Substitutions in a nanobody modelled against a Dyadobacter DUF4174 domain-containing protein

Target sequence: MMIAIIAAESPRQVLLFYTNSGLEKQKSQMAILNARRKDIRERDIQVSQYSSTRNDLSEWKKWDVDSVNAFTFILVGRDGGEKLRSSEVVSAEKLFGLIDAMPMRKDEMRRNENNKPR

Starting nanobody sequence: QVQLQESGGGSVQAGGSLKLSCAASGRTSSIRLMGWFRQAPGQDREFVATIWRRGSTNYADSVKGRFTISRDNAKNTGYLQMNSLKPEDTAVYYCAASREGVWYDPNEYTYWGQGTQVTVSS

The predicted pose of the binder on its target:
Amino acid sequence: MMIAIIAAESPRQVLLFYTNSGLEKQKSQMAILNARRKDIRERDIQVSQYSSTRNDLSEWKKWDVDSVNAFTFILVGRDGGEKLRSSEVVSAEKLFGLIDAMPMRKDEMRRNENNKPR
Amino acid sequence: QVQLQESGGGSVQAGGSLKLSCAASGRTSSIRLMGWFRQAPGQDREFVATIWRRGSTNYADSVKGRFTISRDNAKNTGYLQMNSLKPEDTAVYYCAASREGVWYDPNEYTYWGQGTQVTVSS
């Protein structure tokens, strides 16, 4: 009998990088995301926040984010690919519209419709 | 200001290979995203492949497994290796670049090359 290896799907990631001068954008961005918690959960999005005042800036280097940039929003797909980078606050409509257009998300939506109770 | 210059286009028989280059000059330190788009006569410009400065890539489904995007950050040059070419790949190929944006959306790219013709005959 052949053993099938099922890889766990990685969550989608929203990465927020900010300096003190970017605090207003960071707060605005989190307000948008928090107002849409159900939509965030439905799309399996993990939100991570990185302040430039931390002792360890390794994530800034990993994601090619200059530590002098006031605010940076990065969307990472389930495949680990970078899908969006923005120095401005990203609306819920843009975030969800982009995710919903991805092939992996379309497949998930088809599976969810087929499994919905009537 | 950034200038992009494509090269490497030409004619090839189906099944052949071509490698496109995109040389960037000017204020190249602002380029984080480089990509390739193509446009066949009478069609909209189509996303082909994109690569971020940190190496993350995205491909259109129609080219996955056949095309490989790469970049040499020291030379400020992007490349598109095109293998197993089909007549359907015939188009003008455009290099594009930006500091930020959405990987597939041509409206989010700031700088554009003039295009290079790729023709694949059956």

The site centred on the target strand K83–S86, flanked by E82 and S87, with W63 and D64 to one side and the helical residues K94 and L98 to the other. The binder's CDR3 ran along the strand and reached the helix, CDR2 gathered around E82, and R32 of CDR1 formed a salt bridge with D64. Residues are numbered sequentially along each chain, not by an antibody scheme.

All structures and binding outcomes described here were computed, not measured. Substitutions were made in the binder, and each mutant was compared with the parent sequence, meaning the best design up to that point.

For the R54→K + Y104→F mutant, the predicted strength of binding persisted. In CDR2, R54 had rested against target W63 and formed a salt bridge with E82, whereas lysine lay against D64 and hydrogen-bonded to the K61 backbone. In CDR3, phenylalanine kept the tyrosine's contact with target L98. The new contacts may have offset those lost. The parent sequence was retained.

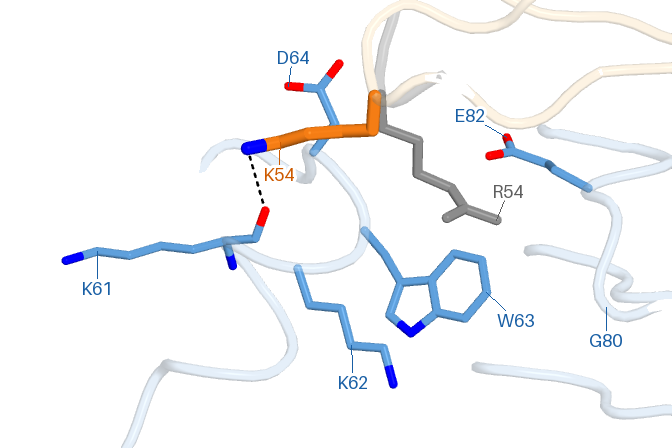
R54→K near target K61, W63, D64 and E82, with the old side chain in gray, the new one in orange and target residues in blue. Dashes in these pictures mark polar contacts in a single prediction; the text goes by what most predictions agree on, which may be fewer bonds.

With N58→E + W103→D, the computed verdict on binding was much worse, and no reliable complex was obtained. N58 had hydrogen-bonded to target K83 and the E82 backbone, while W103 had lain against K83 and paired with its backbone. Glutamate cannot donate a hydrogen bond as an amide does, and aspartate lacks the indole's broad surface, so either could have been responsible.

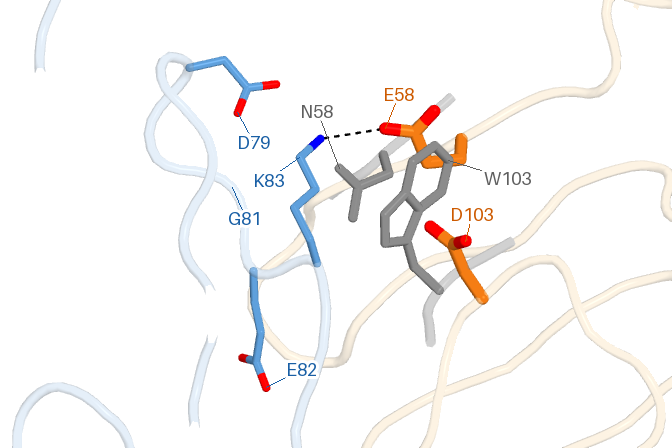
N58→E + W103→D beside target D79, G81, E82 and K83.

The W52→Y + G101→E mutant was classed as strongly destabilizing for predicted binding, with no dependable placement on the target. W52 had covered target E82 and R85 and hydrogen-bonded to the E82 backbone. G101 had paired with R85, backbone to backbone. A side chain at this close approach may have crowded the strand, although the tyrosine's share was unknown.

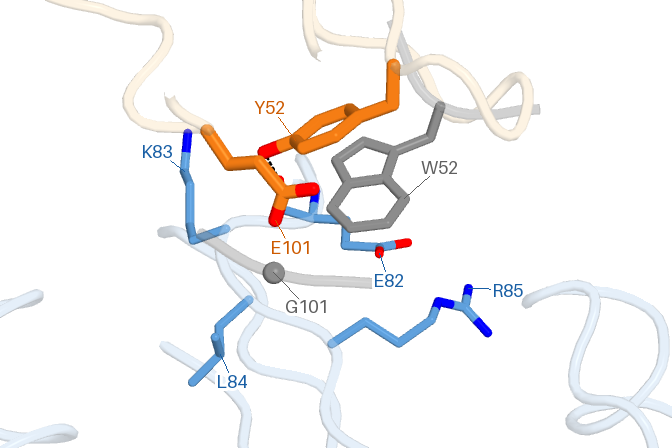
W52→Y + G101→E with target residues E82 to R85.

The R53→Y + N58→Q substitutions greatly reduced modelled affinity for the target. Neutral tyrosine gave up the salt bridge from R53 to target D64, and the longer glutamine only grazed E82 and K83. Binder W52 gained contact with K83 and L84, but R32 lost its hydrogen bond to the D64 backbone, and R54 and S56 lost their polar links to E82. The polar network appeared to have loosened as a whole.

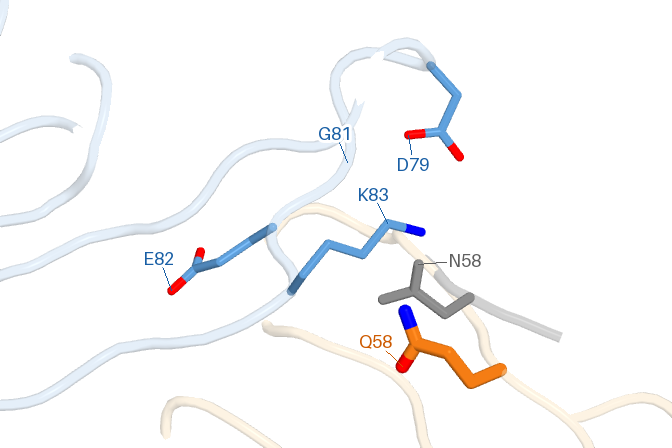
N58→Q next to target G81, E82 and K83.

Owing to G101→V + Y104→I, the predicted complex weakened sharply and had no well-defined arrangement. Valine introduced a branched side chain where glycine had met the backbone of target R85, and isoleucine replaced the ring lying against L98. Crowding at the strand was a plausible cause, but so was a poorer fit to the helix.

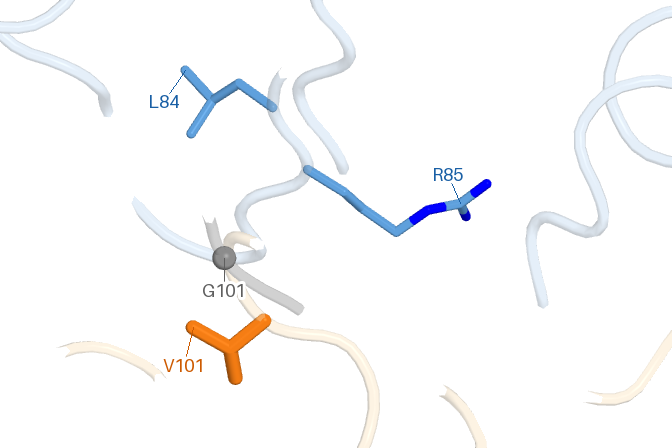
G101→V beside target L84 and R85.

For the W52→P + R54→H mutant, the computed strength of binding grew. Proline kept contact with target E82 but lost the tryptophan's hydrogen bond and its contact with R85. Histidine replaced the salt bridge to E82 with a hydrogen bond and nestled among W63, D64 and E82. Binder R53 settled against D64, and S56 met G81 and now bonded to E82 through its own backbone, while E100 lost some contact with S86 and S87. The compact imidazole may have allowed CDR2 to sit closer, though neither substitution was tested alone. This mutant became the parent sequence.

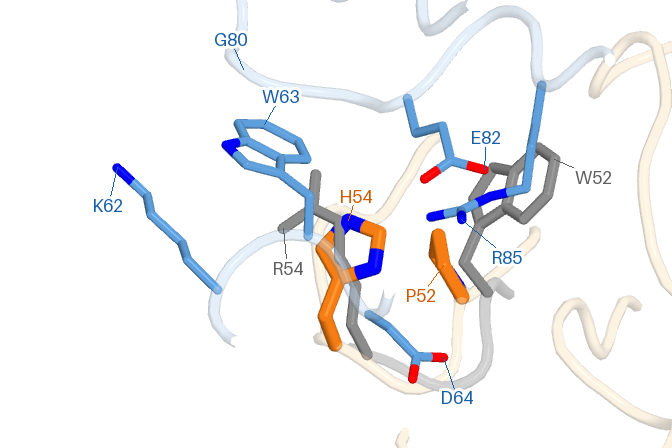
W52→P + R54→H among target W63, D64, E82 and R85.

For S56→T + N58→Y, the verdict was a large decline in predicted binding, without a trustworthy docked structure. Both original residues had touched target G81 and hydrogen-bonded to the E82 backbone, and N58 had also bonded to K83. An added methyl group and an aromatic ring may have been too bulky for this closely fitted stretch.

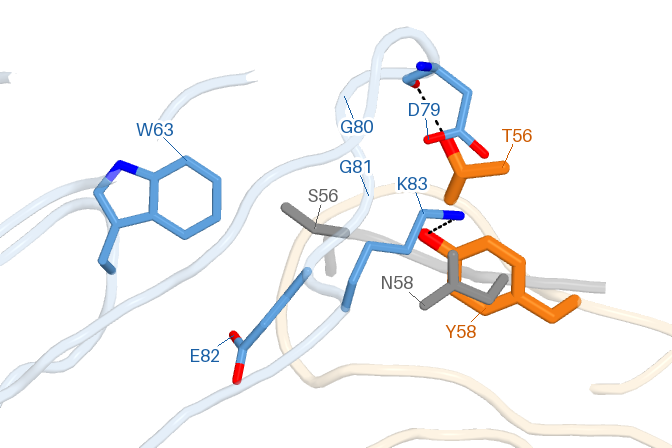
S56→T + N58→Y alongside target G81, E82 and K83.

The single substitution N58→L was scored as severely destabilizing for modelled binding, and the binder's position became uncertain. Leucine is close to asparagine in size, but cannot reproduce its hydrogen bonds to target K83 and the E82 backbone. This pointed to the short amide itself as important, consistent with the mutants carrying glutamate, glutamine or tyrosine here.

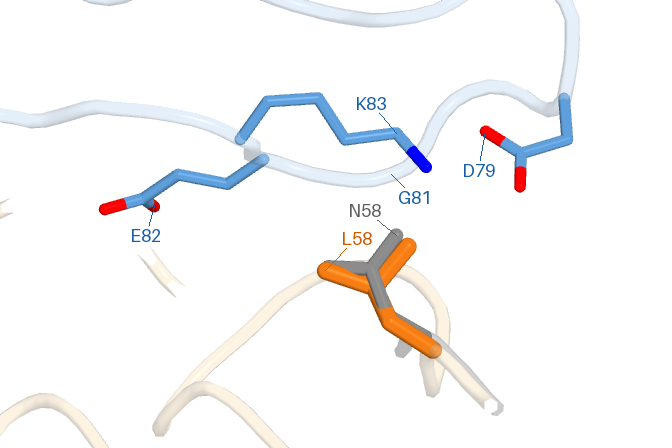
N58→L facing target G81, E82 and K83.

The P52→E substitution markedly reduced predicted affinity. Glutamate still touched target E82, but brought negative charges close together. Binder S56 lost its contacts with G81 and E82, and R53 fitted less closely against D64. A regained salt bridge between binder E108 and target K94 did not compensate, suggesting that repulsion had displaced CDR2.

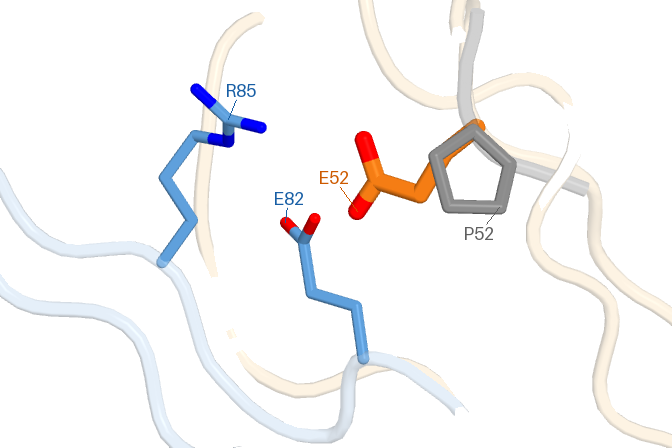
P52→E near target E82 and R85.

As a result of E100→L, the modelled complex weakened greatly and could not be placed reliably. In CDR3, E100 had lain against target R85 and hydrogen-bonded to both the backbone and the side chain of S87. Leucine offered bulk but no side-chain acceptor, so the loss of this polar anchor was the likely cause.

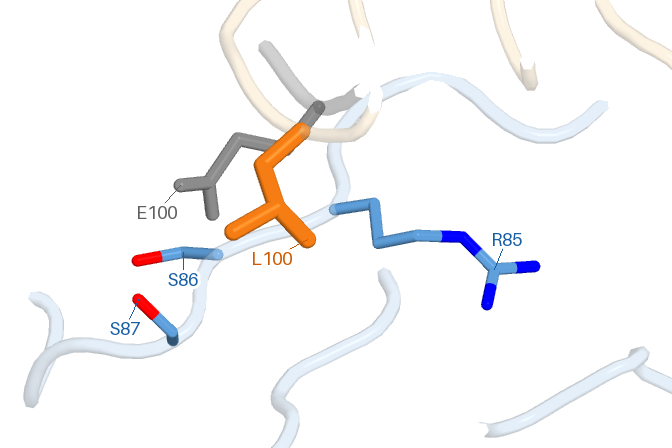
E100→L with target R85, S86 and S87.

For the S56→G + V102→I mutant, the expected strength of binding shrank considerably. Glycine kept the backbone hydrogen bond to target E82 but no longer rested against G81, and isoleucine touched L98 as valine had. The clearer change was at binder H54, which lost its contacts with W63 and E82. A more flexible CDR2 or a CDR3 shifted by the larger side chain could have accounted for this.

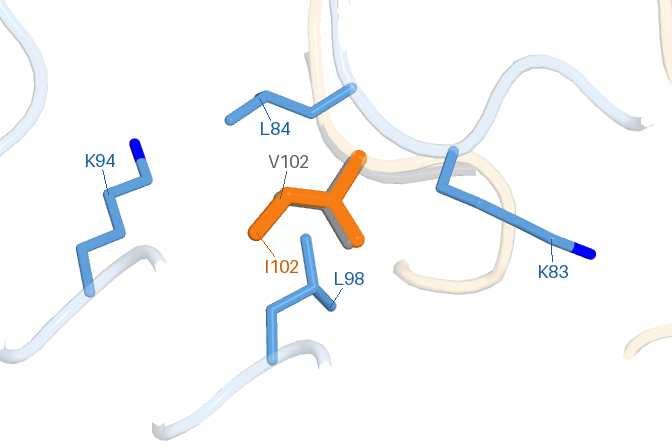
V102→I near target L84, K94 and L98.

With T57→A + E100→G, predicted binding was judged far worse, and no credible complex emerged. T57 had only brushed target G81, whereas glycine removed the whole side chain that had engaged R85 and S87. The earlier leucine mutant made position 100 the likelier cause, without excluding a contribution from alanine.

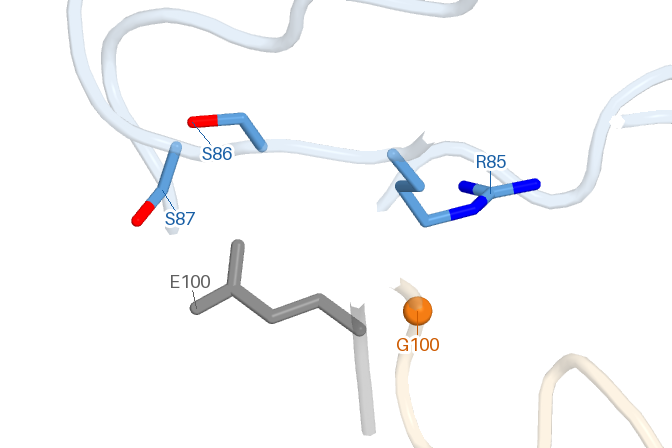
E100→G beside target R85, S86 and S87.

The P52→W + Y109→F mutant was classed as stabilizing for computed binding. The restored tryptophan again covered target E82 and R85 and hydrogen-bonded to the E82 backbone. Binder S56 returned to its original bond with E82, and both S56 and N58 eased away from G81, while E100 gained contact with S86 and W103 with L98. Position 109 made no lasting target contact with either residue, so tryptophan was the more obvious explanation, though an indirect effect of phenylalanine remained possible. Both substitutions joined H54 in the new parent sequence.

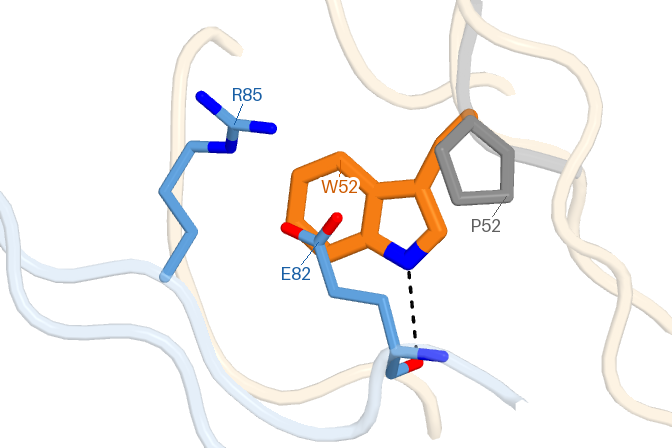
P52→W against target E82 and R85.

The Y104→F substitution was essentially neutral with respect to predicted affinity. Either ring lay against target L98, and binder E100 gained some contact with S87. The tyrosine hydroxyl therefore seemed dispensable at this nonpolar patch. The parent sequence kept Y104.

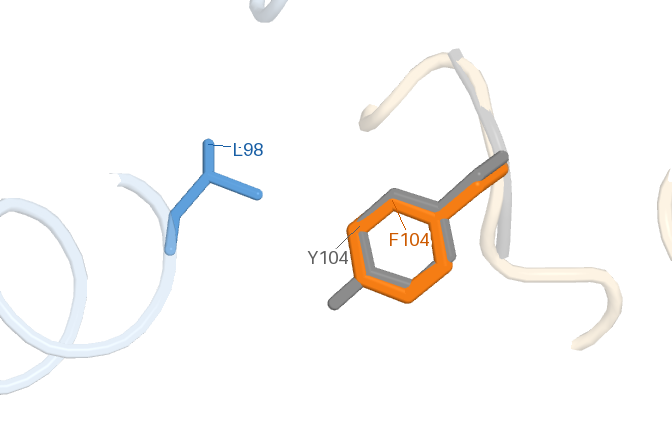
Y104→F next to target L98.

Owing to H54→E + G101→L, the computed complex became much weaker and its geometry uncertain. H54 had sat against target W63 and between the acidic D64 and E82, where glutamate would probably be repelled. Leucine also added bulk at the backbone pairing with R85. Either change could have sufficed.

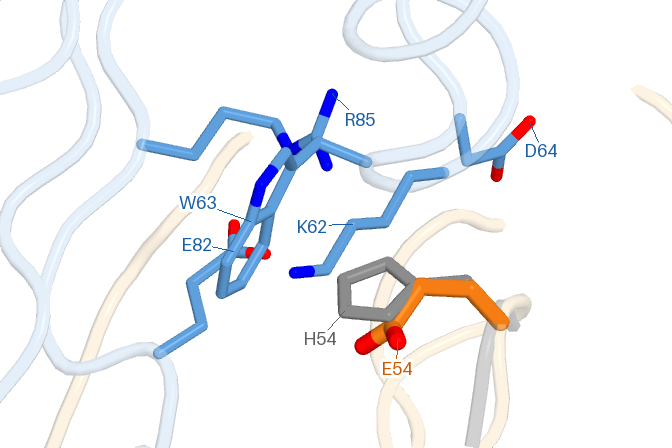
H54→E overlaid on the parent's pose, with target W63, D64, E82 and R85.

For the H54→R + T110→D mutant, the predicted strength of binding fell steeply. Arginine kept contact with target W63 and hydrogen-bonded to the K62 backbone, but lost the histidine's contacts with D64 and E82 and did not recover its original salt bridge. Position 110 had no persistent target contact before or after. The result fitted a preference for histidine, although the starting design had accommodated arginine and the aspartate may have acted indirectly.

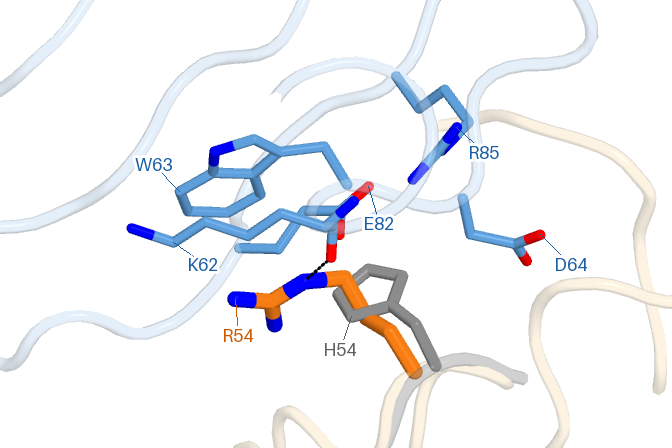
H54→R among target K62, W63, D64 and E82.

For S56→R + G101→S, the verdict on modelled binding was again far worse, with no convincing bound arrangement. A long arginine replaced the small serine that had bonded to the backbone of target E82, and position 101 acquired a side chain opposite R85. Even serine may have been too large there, but its effect could not be separated from that of the arginine.

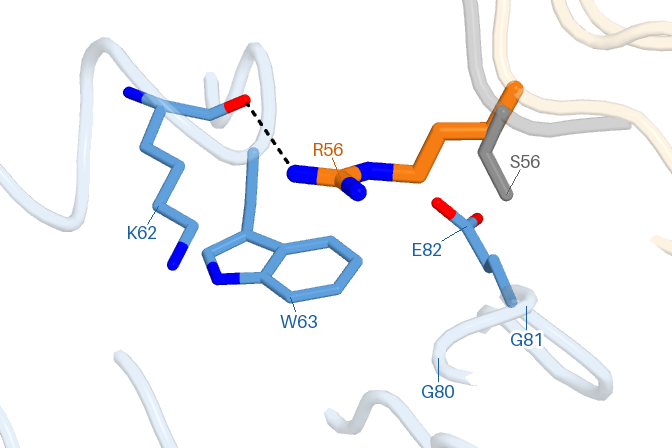
S56→R near target W63, G81 and E82.

The W103→Y mutant was scored as stabilizing for predicted binding. Tyrosine preserved the backbone pairing with target K83 and still lay against that residue, but gave up the tryptophan's contacts with L98 and M102. Binder E100 gained contact with S87, as it also had in the neutral Y104→F mutant, so the contacts did not readily explain the improvement. The substitution was kept.

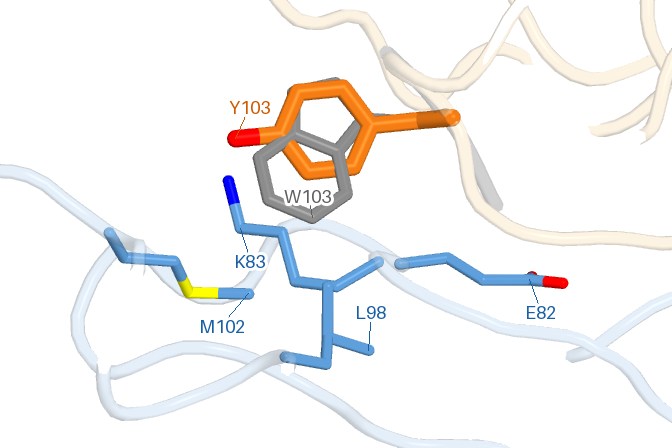
W103→Y with target K83, L98 and M102.

This mutant was the best design overall. It differed from the start by R54→H + W103→Y + Y109→F, was predicted to bind far better, and had a confidently modelled interface.

Final nanobody sequence: QVQLQESGGGSVQAGGSLKLSCAASGRTSSIRLMGWFRQAPGQDREFVATIWRHGSTNYADSVKGRFTISRDNAKNTGYLQMNSLKPEDTAVYYCAASREGVYYDPNEFTYWGQGTQVTVSS

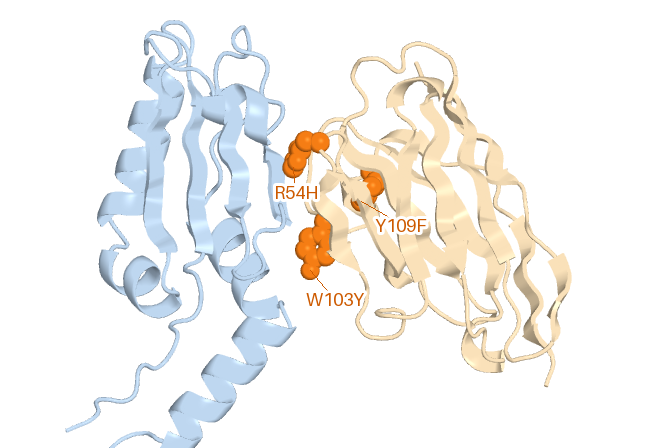
The whole final complex, with the target in pale blue, the binder in pale orange and the side chains that differ from the start as orange spheres.

Taken together, the predictions favored a binder that paired its CDR3 backbone with the target strand at K83 and R85 and secured that pairing with polar side chains. The clearest preferences, supported by single substitutions, were for asparagine at binder position 58, bonding to target E82 and K83, and glutamate at 100, bonding to S87. Position 103 favored tyrosine over tryptophan against K83, while tyrosine or phenylalanine served at 104, beside V102, against target L98. Glycine at 101 appeared necessary, although it was only ever replaced alongside another residue.

Around the target's acidic D64 and E82, the favored arrangement was tryptophan at 52, histidine at 54 and a small serine at 56, with R32 and R53 forming salt bridges to D64. Binder E108 supplied a further salt bridge to target K94. The predictions argued against acidic side chains at 52 and probably 54, nonpolar replacements at 58 or 100, and added bulk at 56, 58 or 101.